Researcher: The target is the bacterial ribosomal silencing factor RsfS: MMELDRIVELIIEKKGFDIVIIELKGITSIADYFILASGWTTEHLIAIAENIEKEFEPFREDGRGSKWLSLDYVDIIVHLFTKEAREFYDLEGFWIKAPQKKILLEV

The starting binder is a nanobody: QVQLQESGGGLVQPGGSLRLSCAASGSVSLILAMGWYRQPPGKQREWVATINFRGKTKYADSVKGRFAISRDNAKNTVYLQMNDLKPEDTAVYYCNADVVGRESWGQGTQVTVSS

Predicted starting complex, target first:
Amino acid sequence: MMELDRIVELIIEKKGFDIVIIELKGITSIADYFILASGWTTEHLIAIAENIEKEFEPFREDGRGSKWLSLDYVDIIVHLFTKEAREFYDLEGFWIKAPQKKILLEV
Amino acid sequence: QVQLQESGGGLVQPGGSLRLSCAASGSVSLILAMGWYRQPPGKQREWVATINFRGKTKYADSVKGRFAISRDNAKNTVYLQMNDLKPEDTAVYYCNADVVGRESWGQGTQVTVSS
């Protein structure tokens, strides 16, 4: 819980957007949560990921420099996409039956 | 884990056709997209085509109109229909699967287009 909130804050600090949390506990054994976020470019995804990595060292990182960058924290997997990749892979649609929470960016 | 097995490569004359197949096994229910890459002799691996879990397709400009990717979800198999083949299509063709949080790759199948 506290890790989720802090990771979301770190994404927002580097201007990640379209942040969605998918709850997978009881649905699959892959992870308890996915955190999805978008960036404008592959370089933007790297900047977001590096901000998270300052506080949380991932078990595994995939896709650095690509349109889809993932950080695996075992119980939480962070998925960073460019806008076009976000639409194409459509993890929200793939996991449509799981509870999903859109994070509203408010002051 | 997902295992991928390509088949259908071979030698073909320019203007000919081949159909590549890629069968997926293992944790196939977690596959978000499958696709094809190729590595021409002495060149970097390049993207060819991708199909997502809904059947939406994308193609590299160099193959649009000549290649068609399709998927049989019941068989967990992806096909690449290659028409109007050219010598520059000569490459090792690799099947790829995007599984949630990771990629899987096949061993590759050789396609040679020779006049």

Where does it sit?

Modeller: On a largely aromatic patch of the target: helical Phe88, Tyr89, Leu91 and Phe94, with Asp90 in a loop and Phe34 and Trp68 on strands. All structures and binding outcomes here are computed rather than measured. Numbering runs sequentially along each chain, without an antibody scheme. Each mutant builds on the template, the best design so far.

Researcher: Binder Leu32 in CDR1 rests against target Trp68, Leu91 and Phe94. What's the likely effect of L32W?

Modeller: Likely a large loss in binding. No reliable pose emerges, perhaps because an indole is too bulky for the space among those residues.

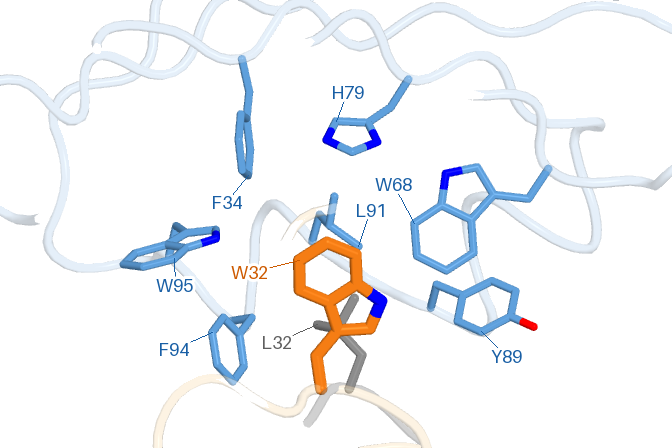
L32W, with the old side chain gray, the new one orange, and target residues including Trp68, Leu91 and Phe94 blue. Here and below, any dashes link polar atoms that lie close in one sampled model; the discussion ignores those that don't recur across predictions.

Researcher: Binder Phe53 in CDR2 lies against target Asp90, Gly93 and Phe94. Imagine a mutant differing only by F53L. How would its affinity compare?

Modeller: Predicted affinity is much lower, and the binder cannot be placed with confidence. Leucine is still hydrophobic, but this surface may need a flat ring.

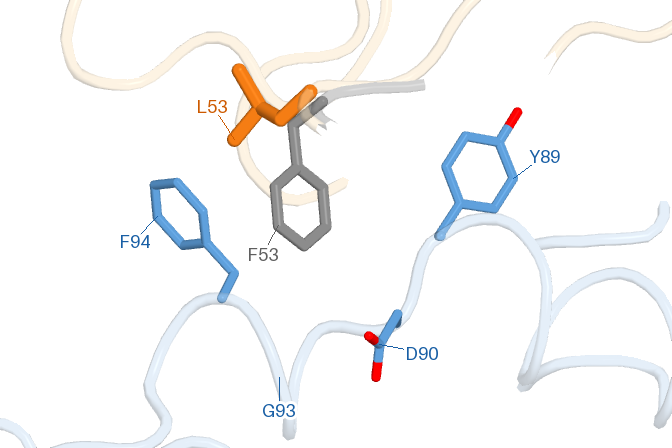
F53L beside target Asp90, Gly93 and Phe94.

Researcher: Binder Lys58 in CDR2 touches target Phe88. With K58R, does the binder become less sticky?

Modeller: No, it is predicted to be about equally sticky, so lysine stays. Arginine also meets Phe88, and one long, positive side chain plausibly stands in for another.

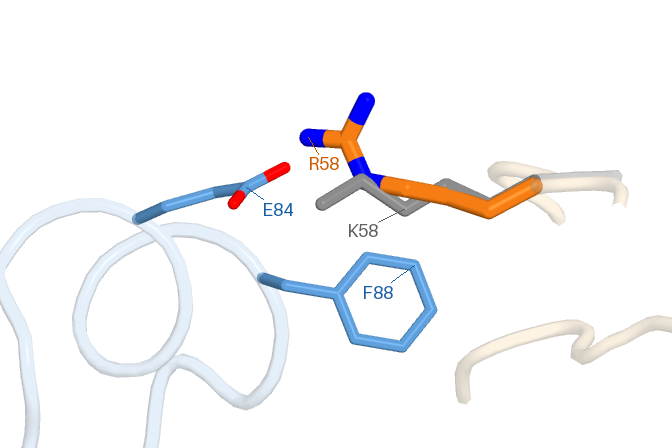
K58R beside target Glu84 and Phe88.

Researcher: Binder Val99 in CDR3 has no consistent target contact. How would binding shift with V99L?

Modeller: It is expected to hold about steady, and the template keeps valine. Leucine only grazes target Trp68, probably too lightly to matter.

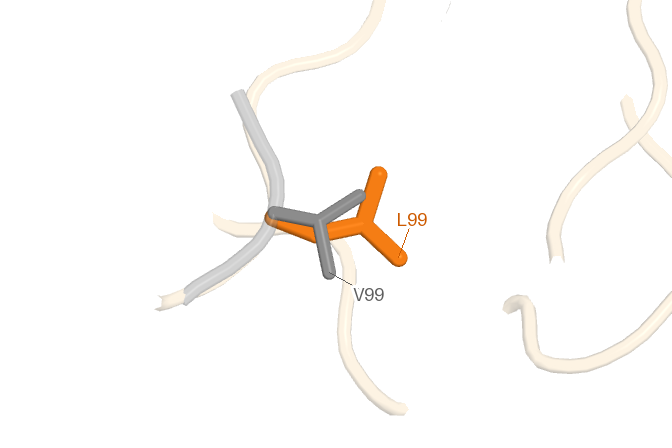
V99L, with no target residue near enough to draw.

Researcher: Binder Gly101 in CDR3 brushes target Asp62, Trp68 and Ser70. Suppose I say G101S would impair recognition. True?

Modeller: True, in the prediction. There is no dependable pose to inspect, but the loop may need glycine's small size or backbone freedom.

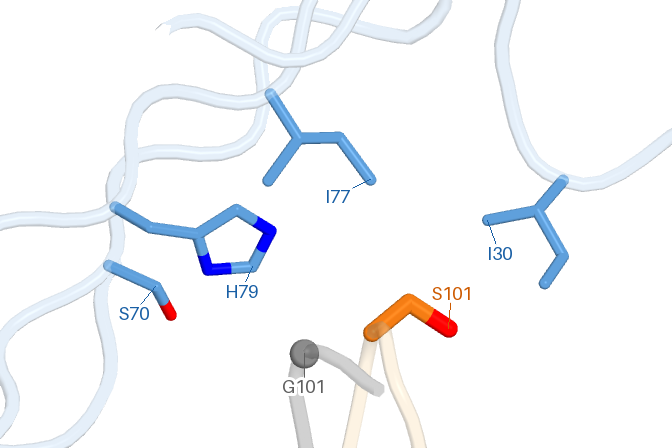
G101S beside target Ser70, Ile77 and His79.

Researcher: Back to binder Phe53, over target Asp90, Gly93 and Phe94. What's the likely effect of F53D?

Modeller: A predicted loss in binding, with the pose left uncertain. The likely costs are removing the ring and bringing a negative charge near Asp90.

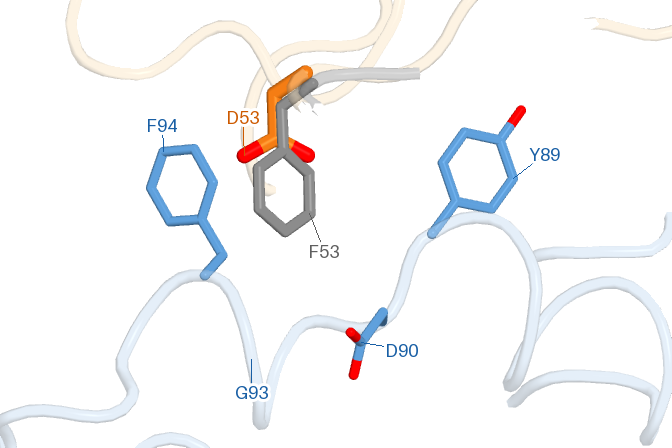
F53D beside target Asp90, Gly93 and Phe94.

Researcher: Binder Asp98 in CDR3 touches target Tyr89 and hydrogen-bonds to it. How would affinity compare with D98M as the only change?

Modeller: Predicted affinity is higher, and this mutant becomes the template. Methionine gives up the hydrogen bond but contacts both Tyr89 and target Trp68. A flexible, nonpolar chain probably suits these rings better than a carboxylate, which is costly to bury.

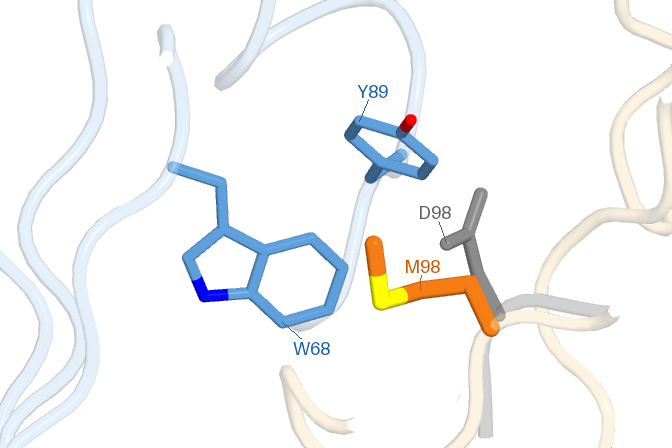
D98M beside target Trp68 and Tyr89.

Researcher: Binder Ile31 in CDR1 just grazes target Phe94. Does I31L make the binder less sticky?

Modeller: Yes, less sticky as modelled. Leucine makes the same faint contact, so the contacts don't explain the loss.

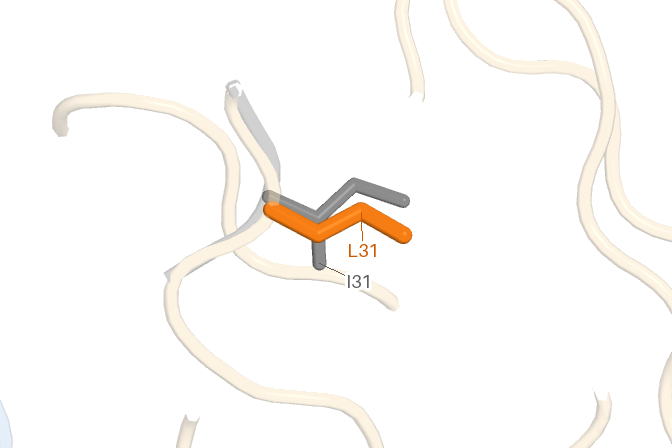
I31L, with no target residue near enough to draw.

Researcher: Binder Ala33 in CDR1 sits against target Tyr89. How would binding shift with A33Y?

Modeller: It is predicted to weaken sharply, with no trustworthy pose. Where a methyl group already reaches the target, there is probably no room for a ring.

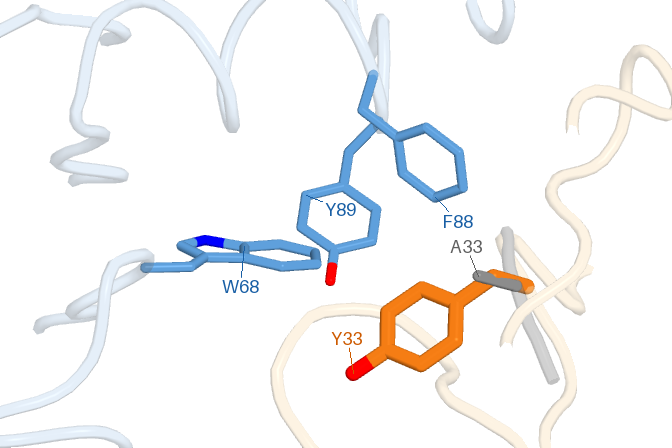
A33Y beside target Trp68, Phe88 and Tyr89.

Researcher: Binder Phe53 still covers target Asp90, Gly93 and Phe94. Is it true that F53Y would impair recognition?

Modeller: Not true; predicted recognition improves, and F53Y joins D98M in the template. The ring stays against Asp90 and Phe94, while tyrosine adds hydrogen bonds to both their backbones and to the Asp90 side chain. Unlike leucine or aspartate, it apparently preserves the aromatic fit while satisfying nearby polar groups.

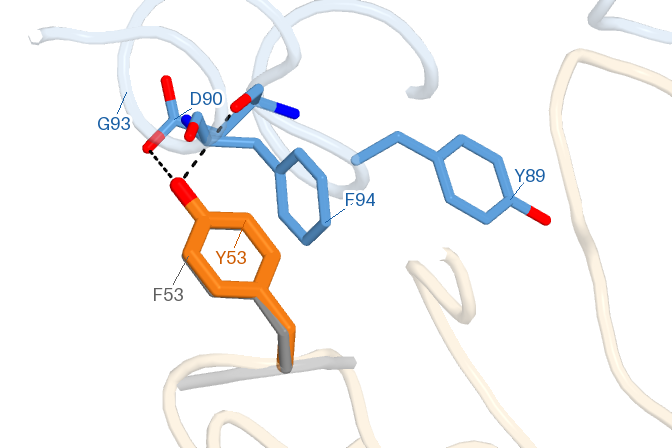
F53Y beside target Asp90, Gly93 and Phe94.

Researcher: Binder Leu32 lies among target Trp68, Leu91 and Phe94. What's the likely effect of L32N?

Modeller: A predicted gain in binding, so the template takes this substitution too. Asparagine turns to target Tyr89, touching it and hydrogen-bonding to its backbone, although binder Met98 loses its Tyr89 contact. One well-placed hydrogen bond seems to outweigh the hydrophobic contacts given up.

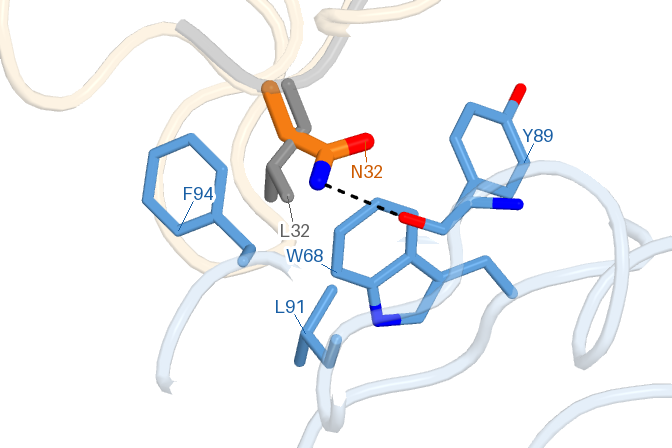
L32N beside target Trp68, Tyr89, Leu91 and Phe94.

Researcher: Binder Gly101 now skims target Asp62, Trp68, Ser70 and His79. Imagine the template with only G101A added. How would affinity compare?

Modeller: Computed affinity is far lower. Alanine presses on Trp68, and binder Arg102 loses contact with target Asp62. Together with the serine mutant, this suggests that even a small side chain disturbs how the loop sits.

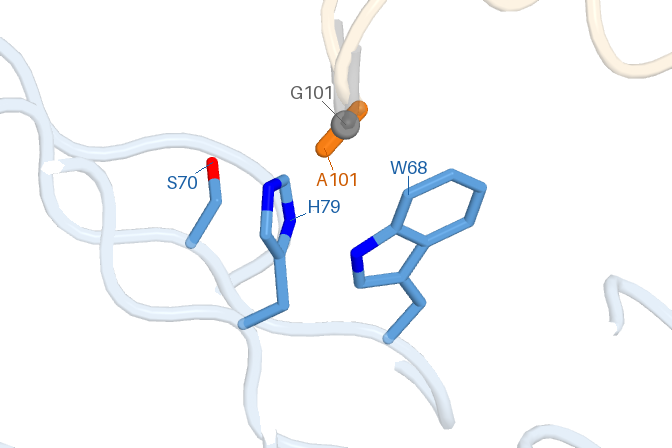
G101A beside target Trp68, Ser70 and His79.

Researcher: In this template, binder Lys58 forms a salt bridge with target Glu84 as well as touching Phe88. With K58H, is the binder less sticky?

Modeller: Yes, it is predicted to be. Histidine keeps the Phe88 contact but loses the salt bridge. Being shorter and mostly neutral, it probably lacks the reach and charge that lysine and arginine share.

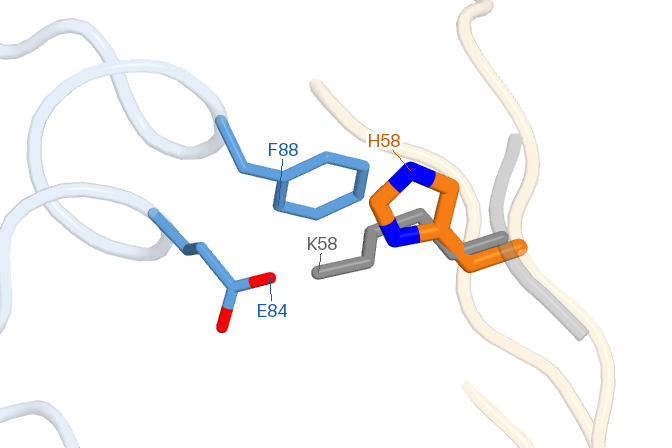
K58H beside target Glu84 and Phe88.

Researcher: Binder Arg102 in CDR3 contacts target Arg60 and Asp62, close to the former's positive charge. How would binding shift with R102K?

Modeller: No real shift is predicted, so arginine stays. Lysine keeps both contacts and the same pairing of like charges, which presumably leaves the balance unchanged.

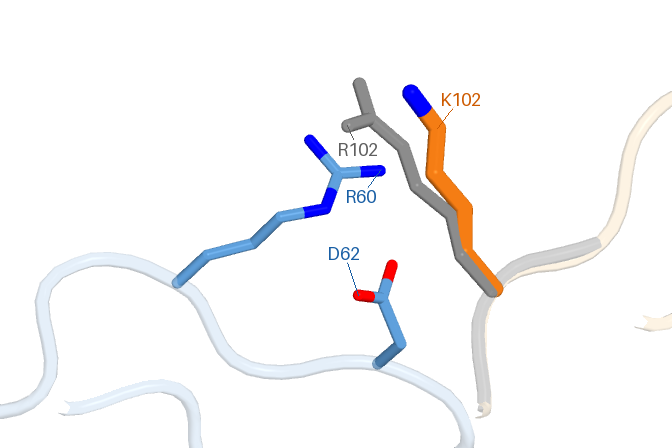
R102K beside target Arg60 and Asp62.

Researcher: Binder Asn32 touches target Tyr89 and bonds to its backbone. N32Q would impair recognition: true or not?

Modeller: True, modelled recognition suffers. Glutamine lies against target Trp68, Leu91 and Phe94 instead, without the backbone bond. Binder Met98 regains Tyr89, but binder Lys58 loses its salt bridge. One extra methylene probably carries the amide past its partner.

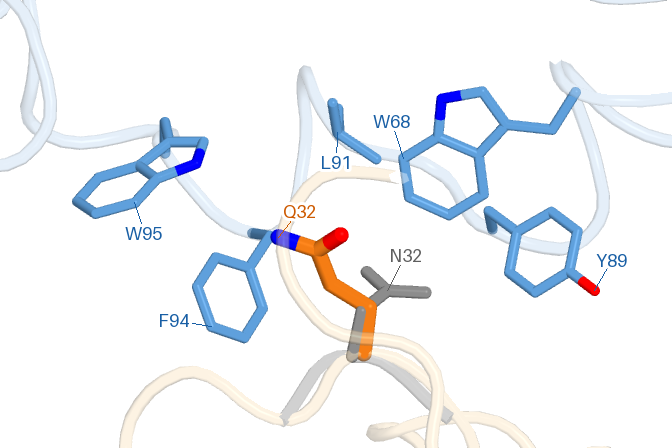
N32Q beside target Trp68, Tyr89, Leu91 and Phe94.

Researcher: Binder Asn52 in CDR2 rests on target Phe88 and hydrogen-bonds to its backbone. What's the likely effect of N52T?

Modeller: A loss in predicted binding. Threonine still touches Phe88 but lacks the bond, and binder Asn32 trades its hold on target Tyr89 for contact with Trp68. Binder Lys56 gains a hydrogen bond to the backbone of target Glu87, apparently too little compensation. Asn52 may therefore help position Asn32.

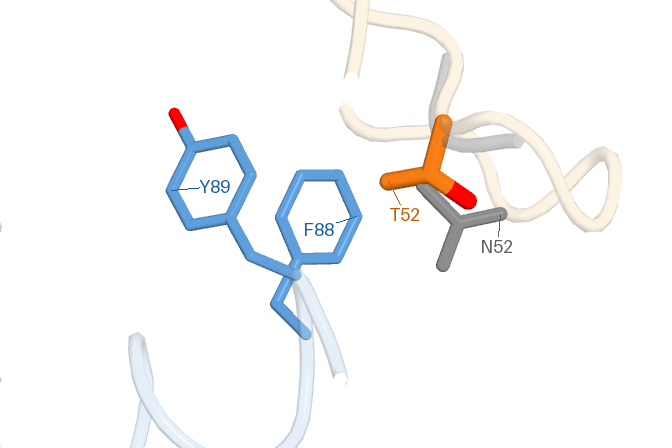
N52T beside target Phe88 and Tyr89.

Researcher: Take binder Asn32 again, bonded to the target's Tyr89 backbone. How would a mutant differing only by N32T compare?

Modeller: Its predicted affinity is much lower. Threonine contacts target Leu91 and Phe94 and leaves Tyr89. Polarity alone seems insufficient, since this short, branched side chain probably cannot reproduce asparagine's geometry.

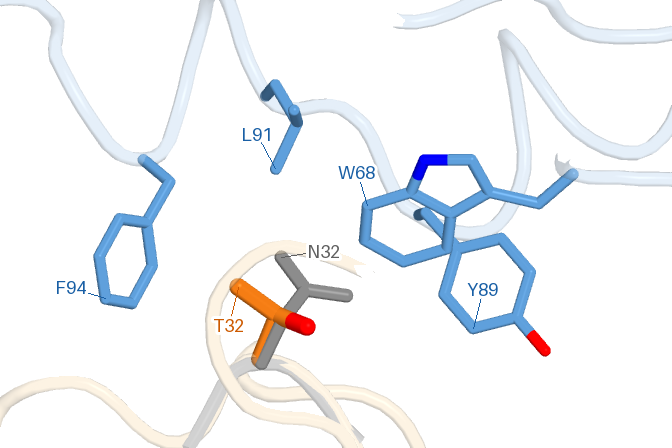
N32T beside target Tyr89, Leu91 and Phe94.

Researcher: Binder Ile31 has only a glancing contact with target Phe94. Does I31F make the binder less sticky?

Modeller: Yes, far less in the prediction. Phenylalanine still hardly meets Phe94, but its neighbours change partners. Binder Leu30 leaves target Ile30 and Trp95 for Phe94. Binder Asn32 also picks up Phe94 and loses its bond to target Tyr89, while binder Met98 regains contact with Tyr89. Position 31 may shape CDR1, which could also account for the leucine result.

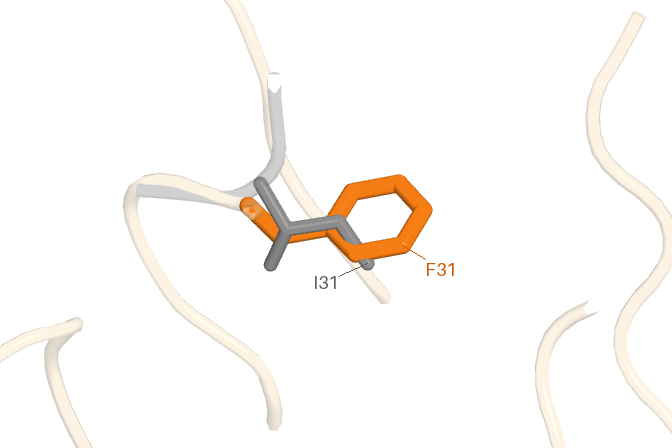
I31F, with no target residue near enough to draw.

Researcher: Which design comes out best overall?

Modeller: The one carrying L32N/F53Y/D98M, predicted to bind far better than the start, with a confidently modelled interface: QVQLQESGGGLVQPGGSLRLSCAASGSVSLINAMGWYRQPPGKQREWVATINYRGKTKYADSVKGRFAISRDNAKNTVYLQMNDLKPEDTAVYYCNAMVVGRESWGQGTQVTVSS

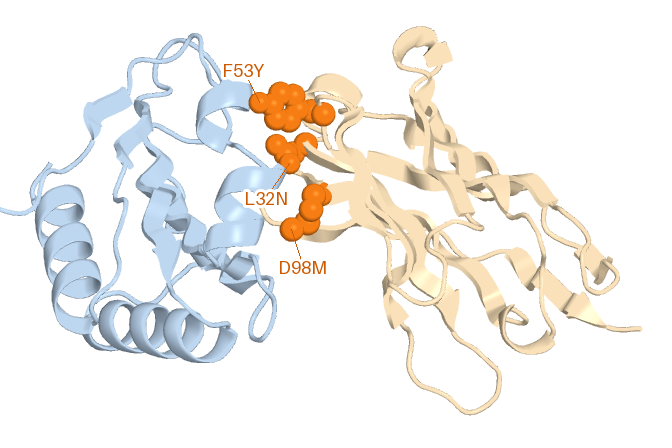
The final complex, with the target pale blue, the binder pale orange and the L32N/F53Y/D98M side chains as orange spheres.

Researcher: So what does this target want from a binder?

Modeller: The predictions favor covering its aromatic patch while hydrogen-bonding to the backbone alongside. That means short amides at binder positions 32 and 52, for the backbones of target Tyr89 and Phe88, and a ring with a hydroxyl at 53, for target Asp90 and Phe94. They also favor a flexible, nonpolar side chain at 98 against target Trp68, and a long, positive one at 58 near target Glu84 and Phe88.

Around these, binder Arg54 forms a salt bridge with target Asp90, binder Thr50 and Lys56 touch target Phe88, and binder Leu30 and Val100 add hydrophobic contacts, though no mutant tests those positions.

Conservative substitutions at binder positions 99 and 102 make little predicted difference. The predictions favor keeping Ile31 and Gly101 despite their faint contacts, and avoiding bulky rings at 32 or 33, loss of the ring at 53, or polar replacements that give up either asparagine's backbone bond.